Biochemist: A tyrosine on a loop, flanked by aspartates at the end of a strand, marks this site on an SRPBCC family protein.

The target sequence is: MPRVFYSAILKAPSDRIWQVLRDFGGLHRWLPGVVQCAVEDGCRGDQVGAVRQLVVRDGGAFREQLVALSDYDLTLAYTILEAPFALTDHLAELRVIPVTEGGGSFVGWSAEFNCPTTSHDKTSRFMVDEVFRPGLTALERGLTT

The starting 65-residue minibinder is: MKDNQYIMYVDREDANGEIKRSAFLIKKSRVDDYLERFSEAVLIEYYDAKGNRWRKYRGEEVVKL

Predicted complex (target, then binder):
């Protein structure tokens, strides 16, 4: 079962970062490559169980379900229900931790998943290089400009 | 929201005295275990086949919302 992780220290307060991340239906407003995102069935974007439907720039579509959200731990988790490639048993987590020495905030983004063995590396690199890393870069830019 | 979808809520006071909520999608088979293990104000909500919302607290009867 592949597992990926990417983290950065963002020059922004943890509460500001968390307010962006906890809006599950607002992904298109900060994550590069997402052109549309909407929560199905009129659910609130912070309701566990909510499903977001998103479309990426290349036309791919995903359905993802919020499976945990903690305002206490500044953590959320979600699973991909549908993807434009073979993917099962997906669980991803975003976590924010304020950094007391020097300021800023630690943000960690992880996922574990199953896919065909021949696509383990490709899928892992896609998540880190096309989603997690550019996502955290853009998140900081949006909060500091 | 699917019927029999169970959501556990845990409310805790942070360092500033503010109540913060954690919410988790859980399996029905885990409900009693989680209610027993968490001493904080744990609340389970779920939806039945008719779409009614139900609530259960640790040591309490199930209540229709």
């Amino acid at each position: 079962m592949p597992r990926v992780f990417y983290s950065a220290i963002l020059k922004a307060p943890s509460d500001r970062i968390w307010q962006v991340l906890r809006d599950f239906g607002g992904l298109h407003r900060w994550l590069p490559g997402v052109v549309q995102c909407a929560v199905e069935d009129g659910c609130r974007g912070d309701q566990v169980g909510a499903v977001r439907q998103l479309v990426v720039r290349d036309g791919g579509a995903f359905r993802e379900q919020l499976v945990a959200l903690s305002d206490y731990d500044l953590t959320l988790a979600y699973t991909i229900l549908e993807a434009p490639f073979a993917l099962t048993d997906h669980l991803a987590e975003l976590r924010v931790i304020p950094v007391t020495e020097g300021g800023g905030s630690f943000v960690g983004w992880s996922a574990e998943f199953n896919c065909p063995t021949t696509s383990h590396d490709k899928t892992s690199r896609f998540m880190v290089d096309e989603v997690f890393r550019p996502g955290l870069t853009a998140l900081e830019r949006g909060l500091t400009t | 929201m699917k019927d029999n979808q169970y959501i556990m809520y845990v409310d805790r006071e942070d360092a500033n005295g503010e109540i913060k909520r954690s919410a988790f999608l859980i399996k029905k088979s885990r409900v009693d275990d989680y209610l027993e293990r968490f001493s904080e104000a744990v609340l389970i909500e779920y939806y039945d086949a008719k779409g009614n919302r139900w609530r259960k607290y640790r040591g309490e009867e199930v209540v229709k919302l």

How do they meet?

Structural biologist: Everything said here about structures and binding comes from computation, not measurement. The binder's second strand pairs with the target's, its Arg21, Ala23 and Leu25 making backbone hydrogen bonds to target Asp71, Leu69 and Val67, respectively. Binder Arg12, Asp14 and Lys20 gather around that tyrosine, Tyr72. Each trial is compared with the best design so far, the reference.

Biochemist: What does lysine in place of binder Ala15 do?

Structural biologist: Predicted affinity is about unchanged, so alanine stays. Neither residue makes a lasting target contact from this loop.

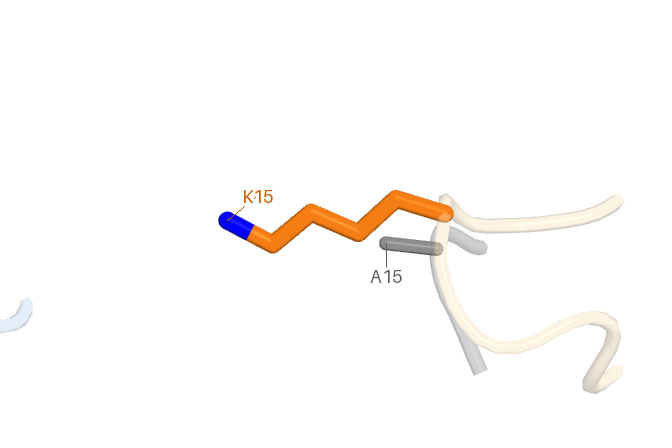
Lysine in place of Ala15, with the old side chain gray and the new orange; target residues, blue in close-ups, are too distant to appear. These views use one predicted model apiece and draw its polar contacts as dashes; the discussion ignores those that don't recur across predictions.

Biochemist: And leucine in place of Tyr9, with glutamine in place of Leu25?

Structural biologist: The pair is predicted to bind far worse, with no reliable placement. Leucine cannot reproduce Tyr9's hydrogen bond to target Gln47, and polar glutamine probably suits target Val48 and Val67 less than Leu25 does. Either could be responsible.

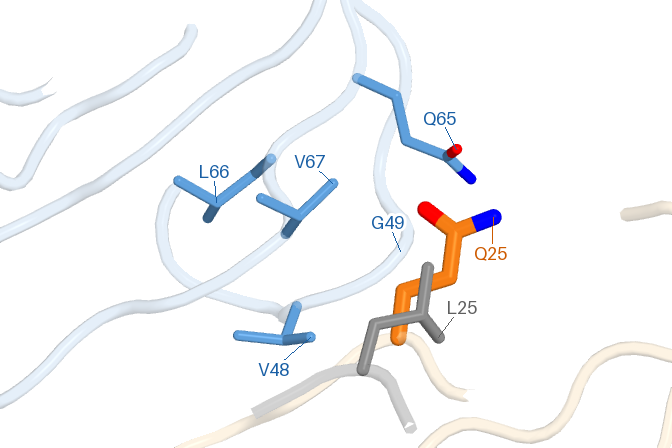
Glutamine in place of Leu25, overlaid on the reference pose near target Val48 and Val67.

Biochemist: What about proline in place of Arg12, tyrosine in place of Lys20 and glutamine in place of Ser22?

Structural biologist: They underperform badly in silico. Position 12 loses target Tyr72, and position 20 loses both Asp71 and Tyr72, although Gln22 keeps serine's hydrogen bond to target Ser70. Proline may also distort the first strand.

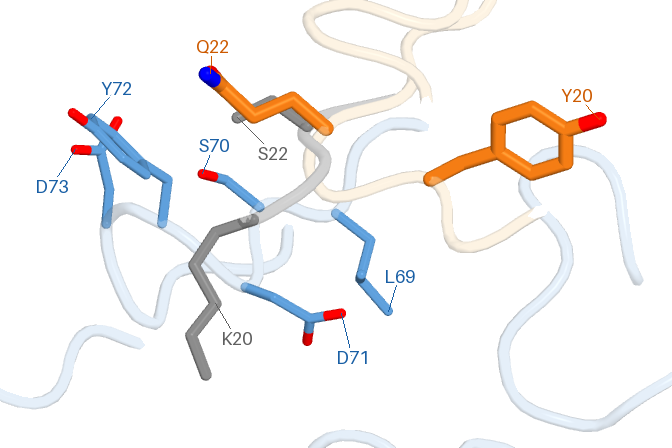
Glutamine in place of Ser22 and tyrosine in place of Lys20, with target Ser70, Asp71 and Tyr72.

Biochemist: Arginine in place of Ile7, methionine in place of Ser22 and lysine in place of Ala23?

Structural biologist: These are expected to reduce affinity sharply, and the binder's position becomes uncertain. Ile7 and Ala23 originally touch target Val48, so the edits plausibly put charge against a hydrophobic spot while removing serine's hydroxyl.

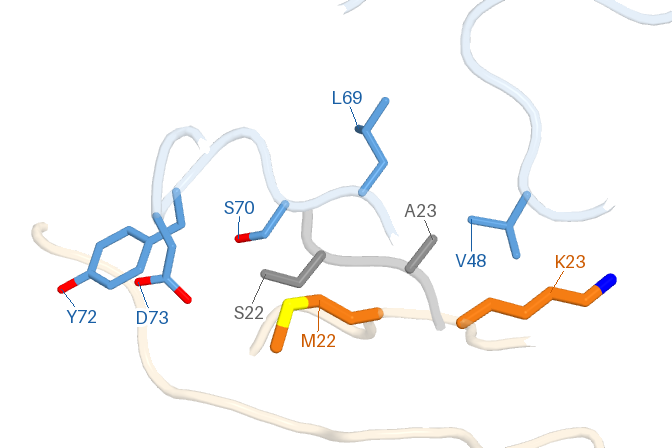
Methionine in place of Ser22 and lysine in place of Ala23, with target Val48, Leu69 and Ser70.

Biochemist: Phenylalanine in place of Asp14, and tyrosine in place of Arg21?

Structural biologist: Predicted binding is far worse, without a dependable pose. In the reference, Asp14 lies against target Tyr72 and Arg21 pairs with target Asp71. Bulky rings may fit poorly here, but their effects aren't separated.

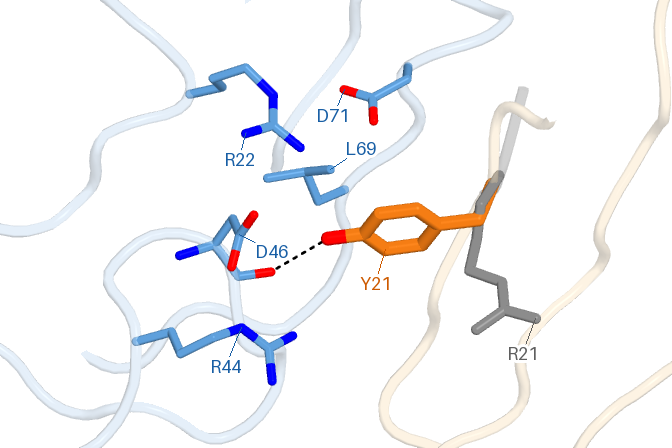
Tyrosine in place of binder Arg21, with target Arg22, Leu69 and Asp71.

Biochemist: Leucine in place of both Arg12 and Arg21?

Structural biologist: This greatly outperforms the start in silico and becomes the reference. Leu12 still meets target Tyr72, and Leu21 keeps the backbone bond to Asp71. Binder Leu25 trades target Val48 for Gln65, while Ile7 and Tyr9 lose their contacts. None of that clearly explains the gain.

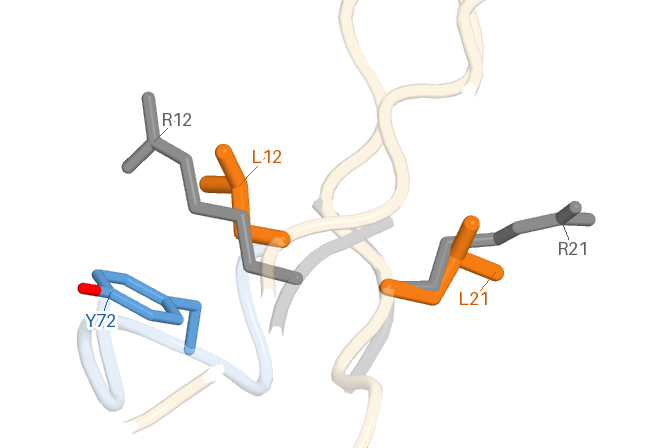
Leucine in place of Arg12 and Arg21, with target Tyr72.

Biochemist: How about tyrosine in place of Glu13 and asparagine in place of Ser22?

Structural biologist: Expected affinity falls steeply, and no trustworthy complex emerges. Glu13 only grazes target Tyr72, whereas Ser22 hydrogen-bonds to Ser70, making the serine's loss my unproven suspect.

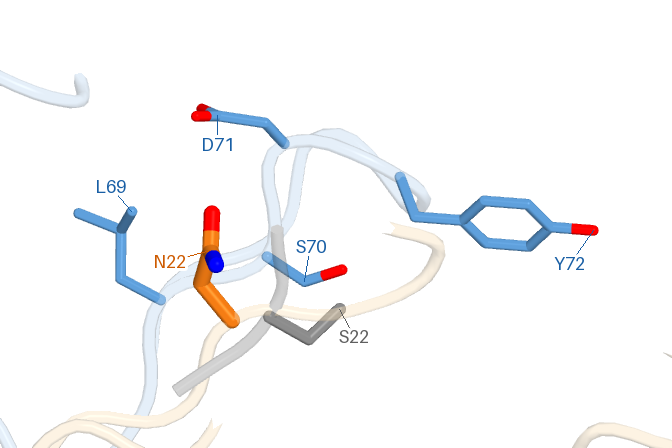
Asparagine in place of Ser22, overlaid on the reference pose near target Ser70 and Tyr72.

Biochemist: Methionine in place of Lys20?

Structural biologist: It is predicted to bind far worse. Methionine keeps lysine's contact with target Tyr72 and adds Asp71, so lost packing seems an unlikely cause. Lysine's positive charge may matter beside this acidic loop.

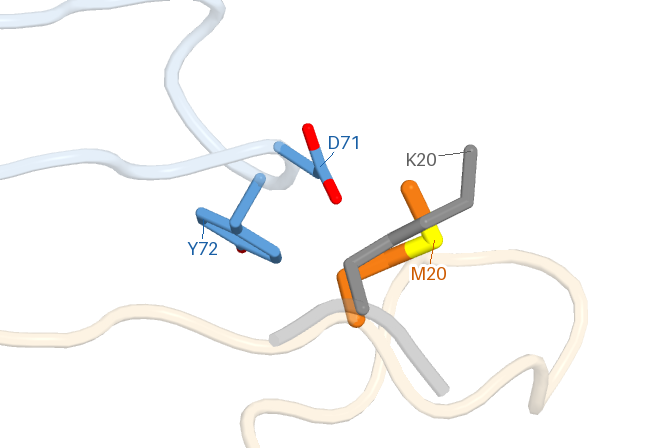
Methionine in place of Lys20, with target Asp71 and Tyr72.

Biochemist: Tyrosine in place of both Leu21 and Ser22?

Structural biologist: That underperforms heavily in silico, leaving the placement unresolved. A ring where little Ser22 meets target Ser70 could force the strands apart, disturbing position 21's bond to Asp71, though either tyrosine may contribute.

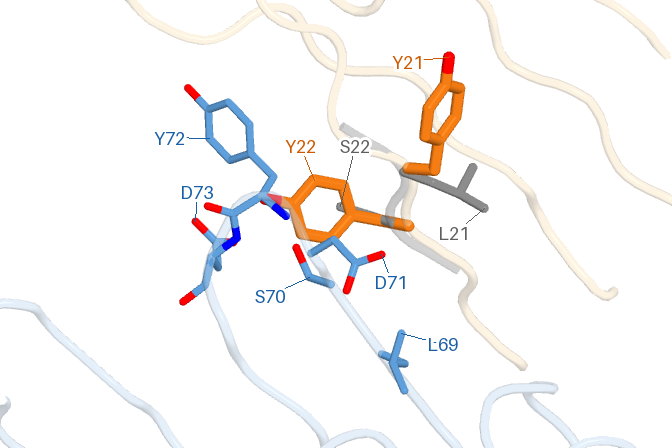
Tyrosine in place of Leu21 and Ser22, overlaid on the reference pose near target Ser70 and Asp71.

Biochemist: And arginine in place of Leu12?

Structural biologist: This reversal is expected to enhance affinity and is carried forward. Arginine keeps the Tyr72 contact and adds a salt bridge to target Asp73, the likely benefit. The reference now differs from the start only by Leu21, so that edit accounts for the earlier gain.

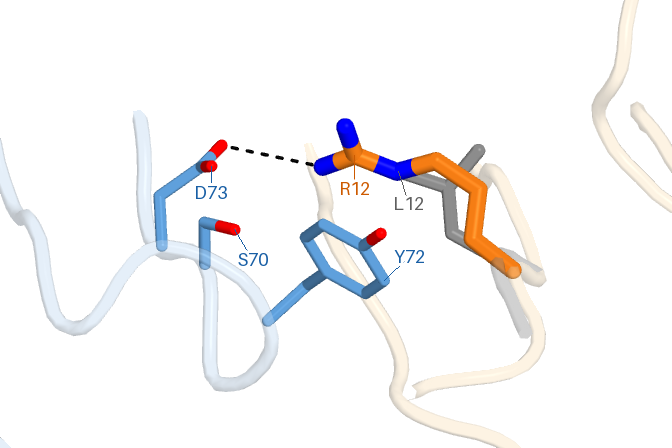
Arginine in place of Leu12, with target Tyr72 and Asp73.

Biochemist: Leucine in place of Arg12, together with phenylalanine in place of Leu21?

Structural biologist: Modelled binding is far worse. Phe21 keeps the backbone bond and reaches target Leu69, but the Asp73 salt bridge disappears. Leu12 alone costs less, suggesting that phenylalanine adds to the penalty.

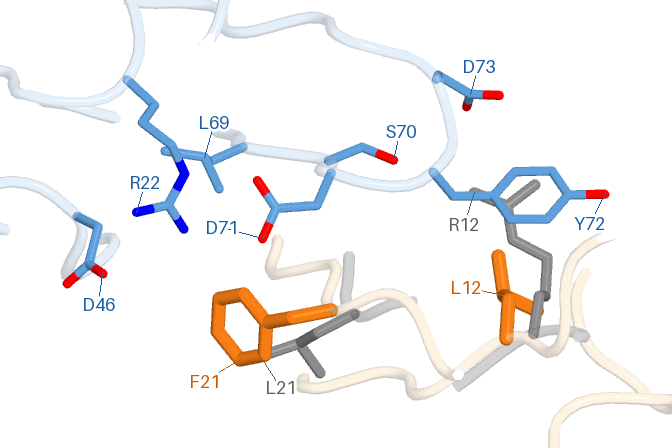
Phenylalanine in place of Leu21 and leucine in place of Arg12, with target Leu69, Tyr72 and Asp73.

Biochemist: Tyrosine in place of Phe24?

Structural biologist: It is expected to reduce affinity greatly. Both rings rest on target Ala68, and binder Met1, Ile7 and Leu25 gain contacts around target Val48 and Gly49. The contacts leave the loss unexplained.

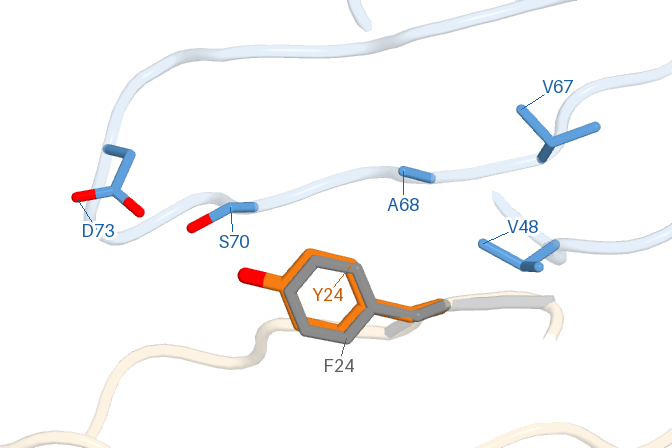
Tyrosine in place of Phe24, with target Val67, Ala68 and Ser70.

Biochemist: Valine in place of binder Leu43?

Structural biologist: In silico, it underperforms by a wide margin. Neither residue steadily touches the target from the third strand. Binder Ile7 and Leu25 regain target Val48, so an indirect shift in seating is possible.

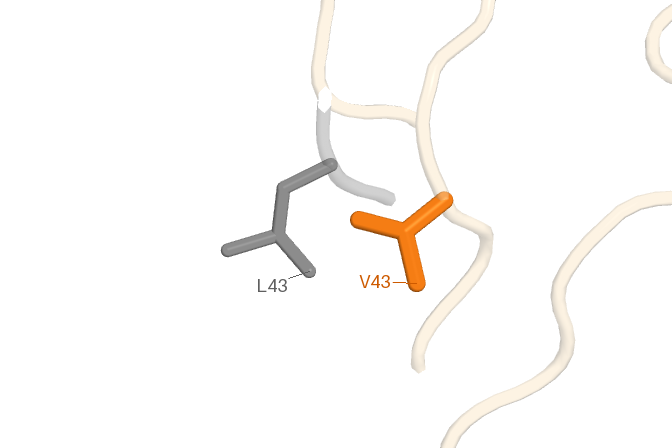
Valine in place of Leu43, with the binders overlaid and no target residue nearby.

Biochemist: Arginine in place of binder Lys56?

Structural biologist: The prediction is much worse binding. This fourth-strand position keeps its charge and has no stable target contact either way. Binder Ile7 and Tyr9 recover their starting contacts, which hardly explains it.

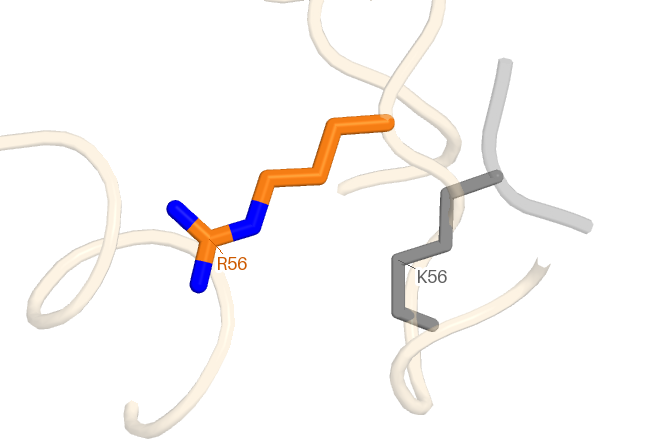
Arginine in place of Lys56, with the binders overlaid and no target residue nearby.

Biochemist: Glutamate in place of Asp14, glycine in place of Ser22 and lysine in place of Phe24?

Structural biologist: Together they are expected to reduce affinity severely, with no convincing pose. The originals touch target Tyr72, Ser70 and Ala68, respectively. Glycine may loosen the strand, and lysine removes an aromatic surface, but no edit is isolated.

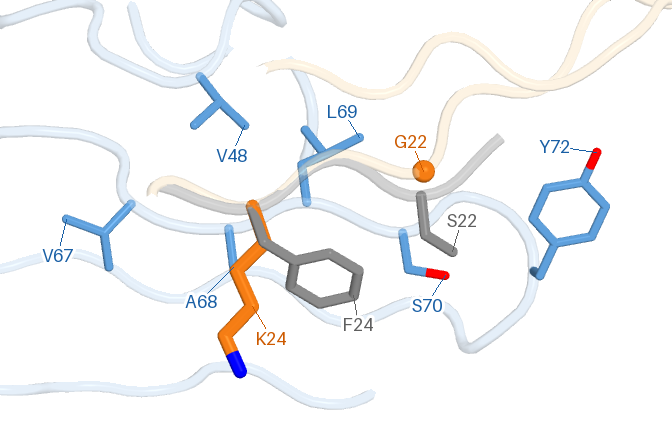
Lysine in place of Phe24 and glycine in place of Ser22, with target Ala68 and Ser70.

Biochemist: Arginine in place of Leu21, tyrosine in place of Phe24 and valine in place of Leu43?

Structural biologist: The combination is predicted to bind better and becomes the reference. Arg21 keeps the backbone bond to target Asp71, Tyr24 still covers Ala68, and Val43 has no steady target contact. Yet each edit alone is unfavorable, since Arg21 by itself simply restores the start. Their effects appear interdependent, for reasons the contacts don't reveal.

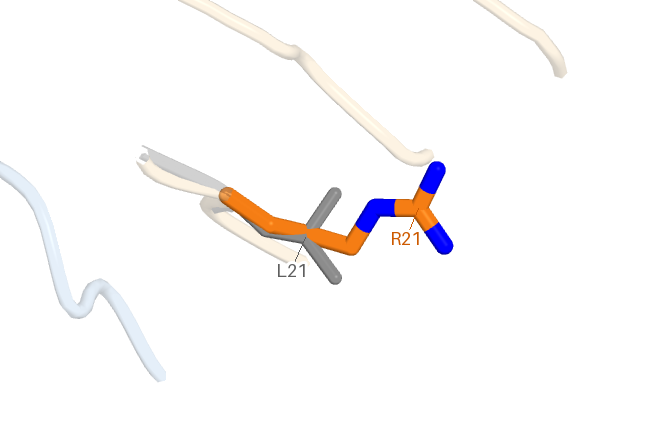
Arginine in place of Leu21, with no target residue close enough to draw.

Biochemist: Which design is best overall?

Structural biologist: That one, which is predicted to bind far better than the start, with a confidently modelled interface. Its only net changes are Tyr24 and Val43.

Its sequence is: MKDNQYIMYVDREDANGEIKRSAYLIKKSRVDDYLERFSEAVVIEYYDAKGNRWRKYRGEEVVKL

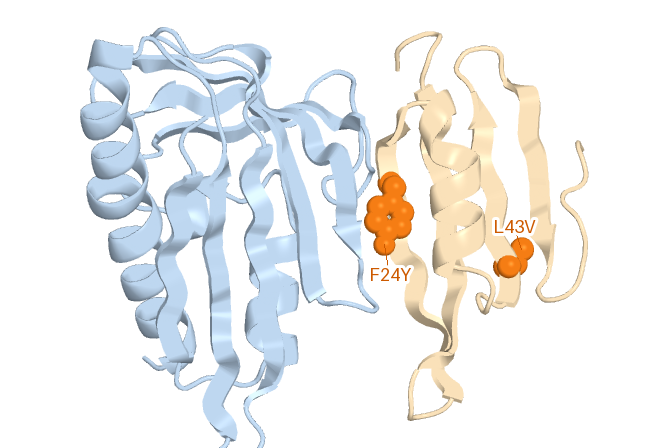
The final complex, with the target pale blue, the binder pale orange, and binder Tyr24 and Val43 as orange spheres.

Biochemist: So what does this target want from a binder?

Structural biologist: The predictions favor a strand whose positions 21, 23 and 25 pair with the backbone of target Asp71, Leu69 and Val67. At the acidic loop they favor long, positive side chains: Arg12 against target Tyr72 and Asp73, and Lys20 against Asp71 and Tyr72. Along the strand, they support small, polar Ser22 opposite target Ser70, an aromatic residue at 24 over Ala68, and nonpolar Ala23 and Leu25 by Val48 and Val67, though that evidence comes mostly from combined edits.

They disfavor methionine at 20, and every tested combination that replaces Ser22 or puts a ring at 21. Even conservative edits away from the interface can be costly, and positions 21, 24 and 43 are best judged together.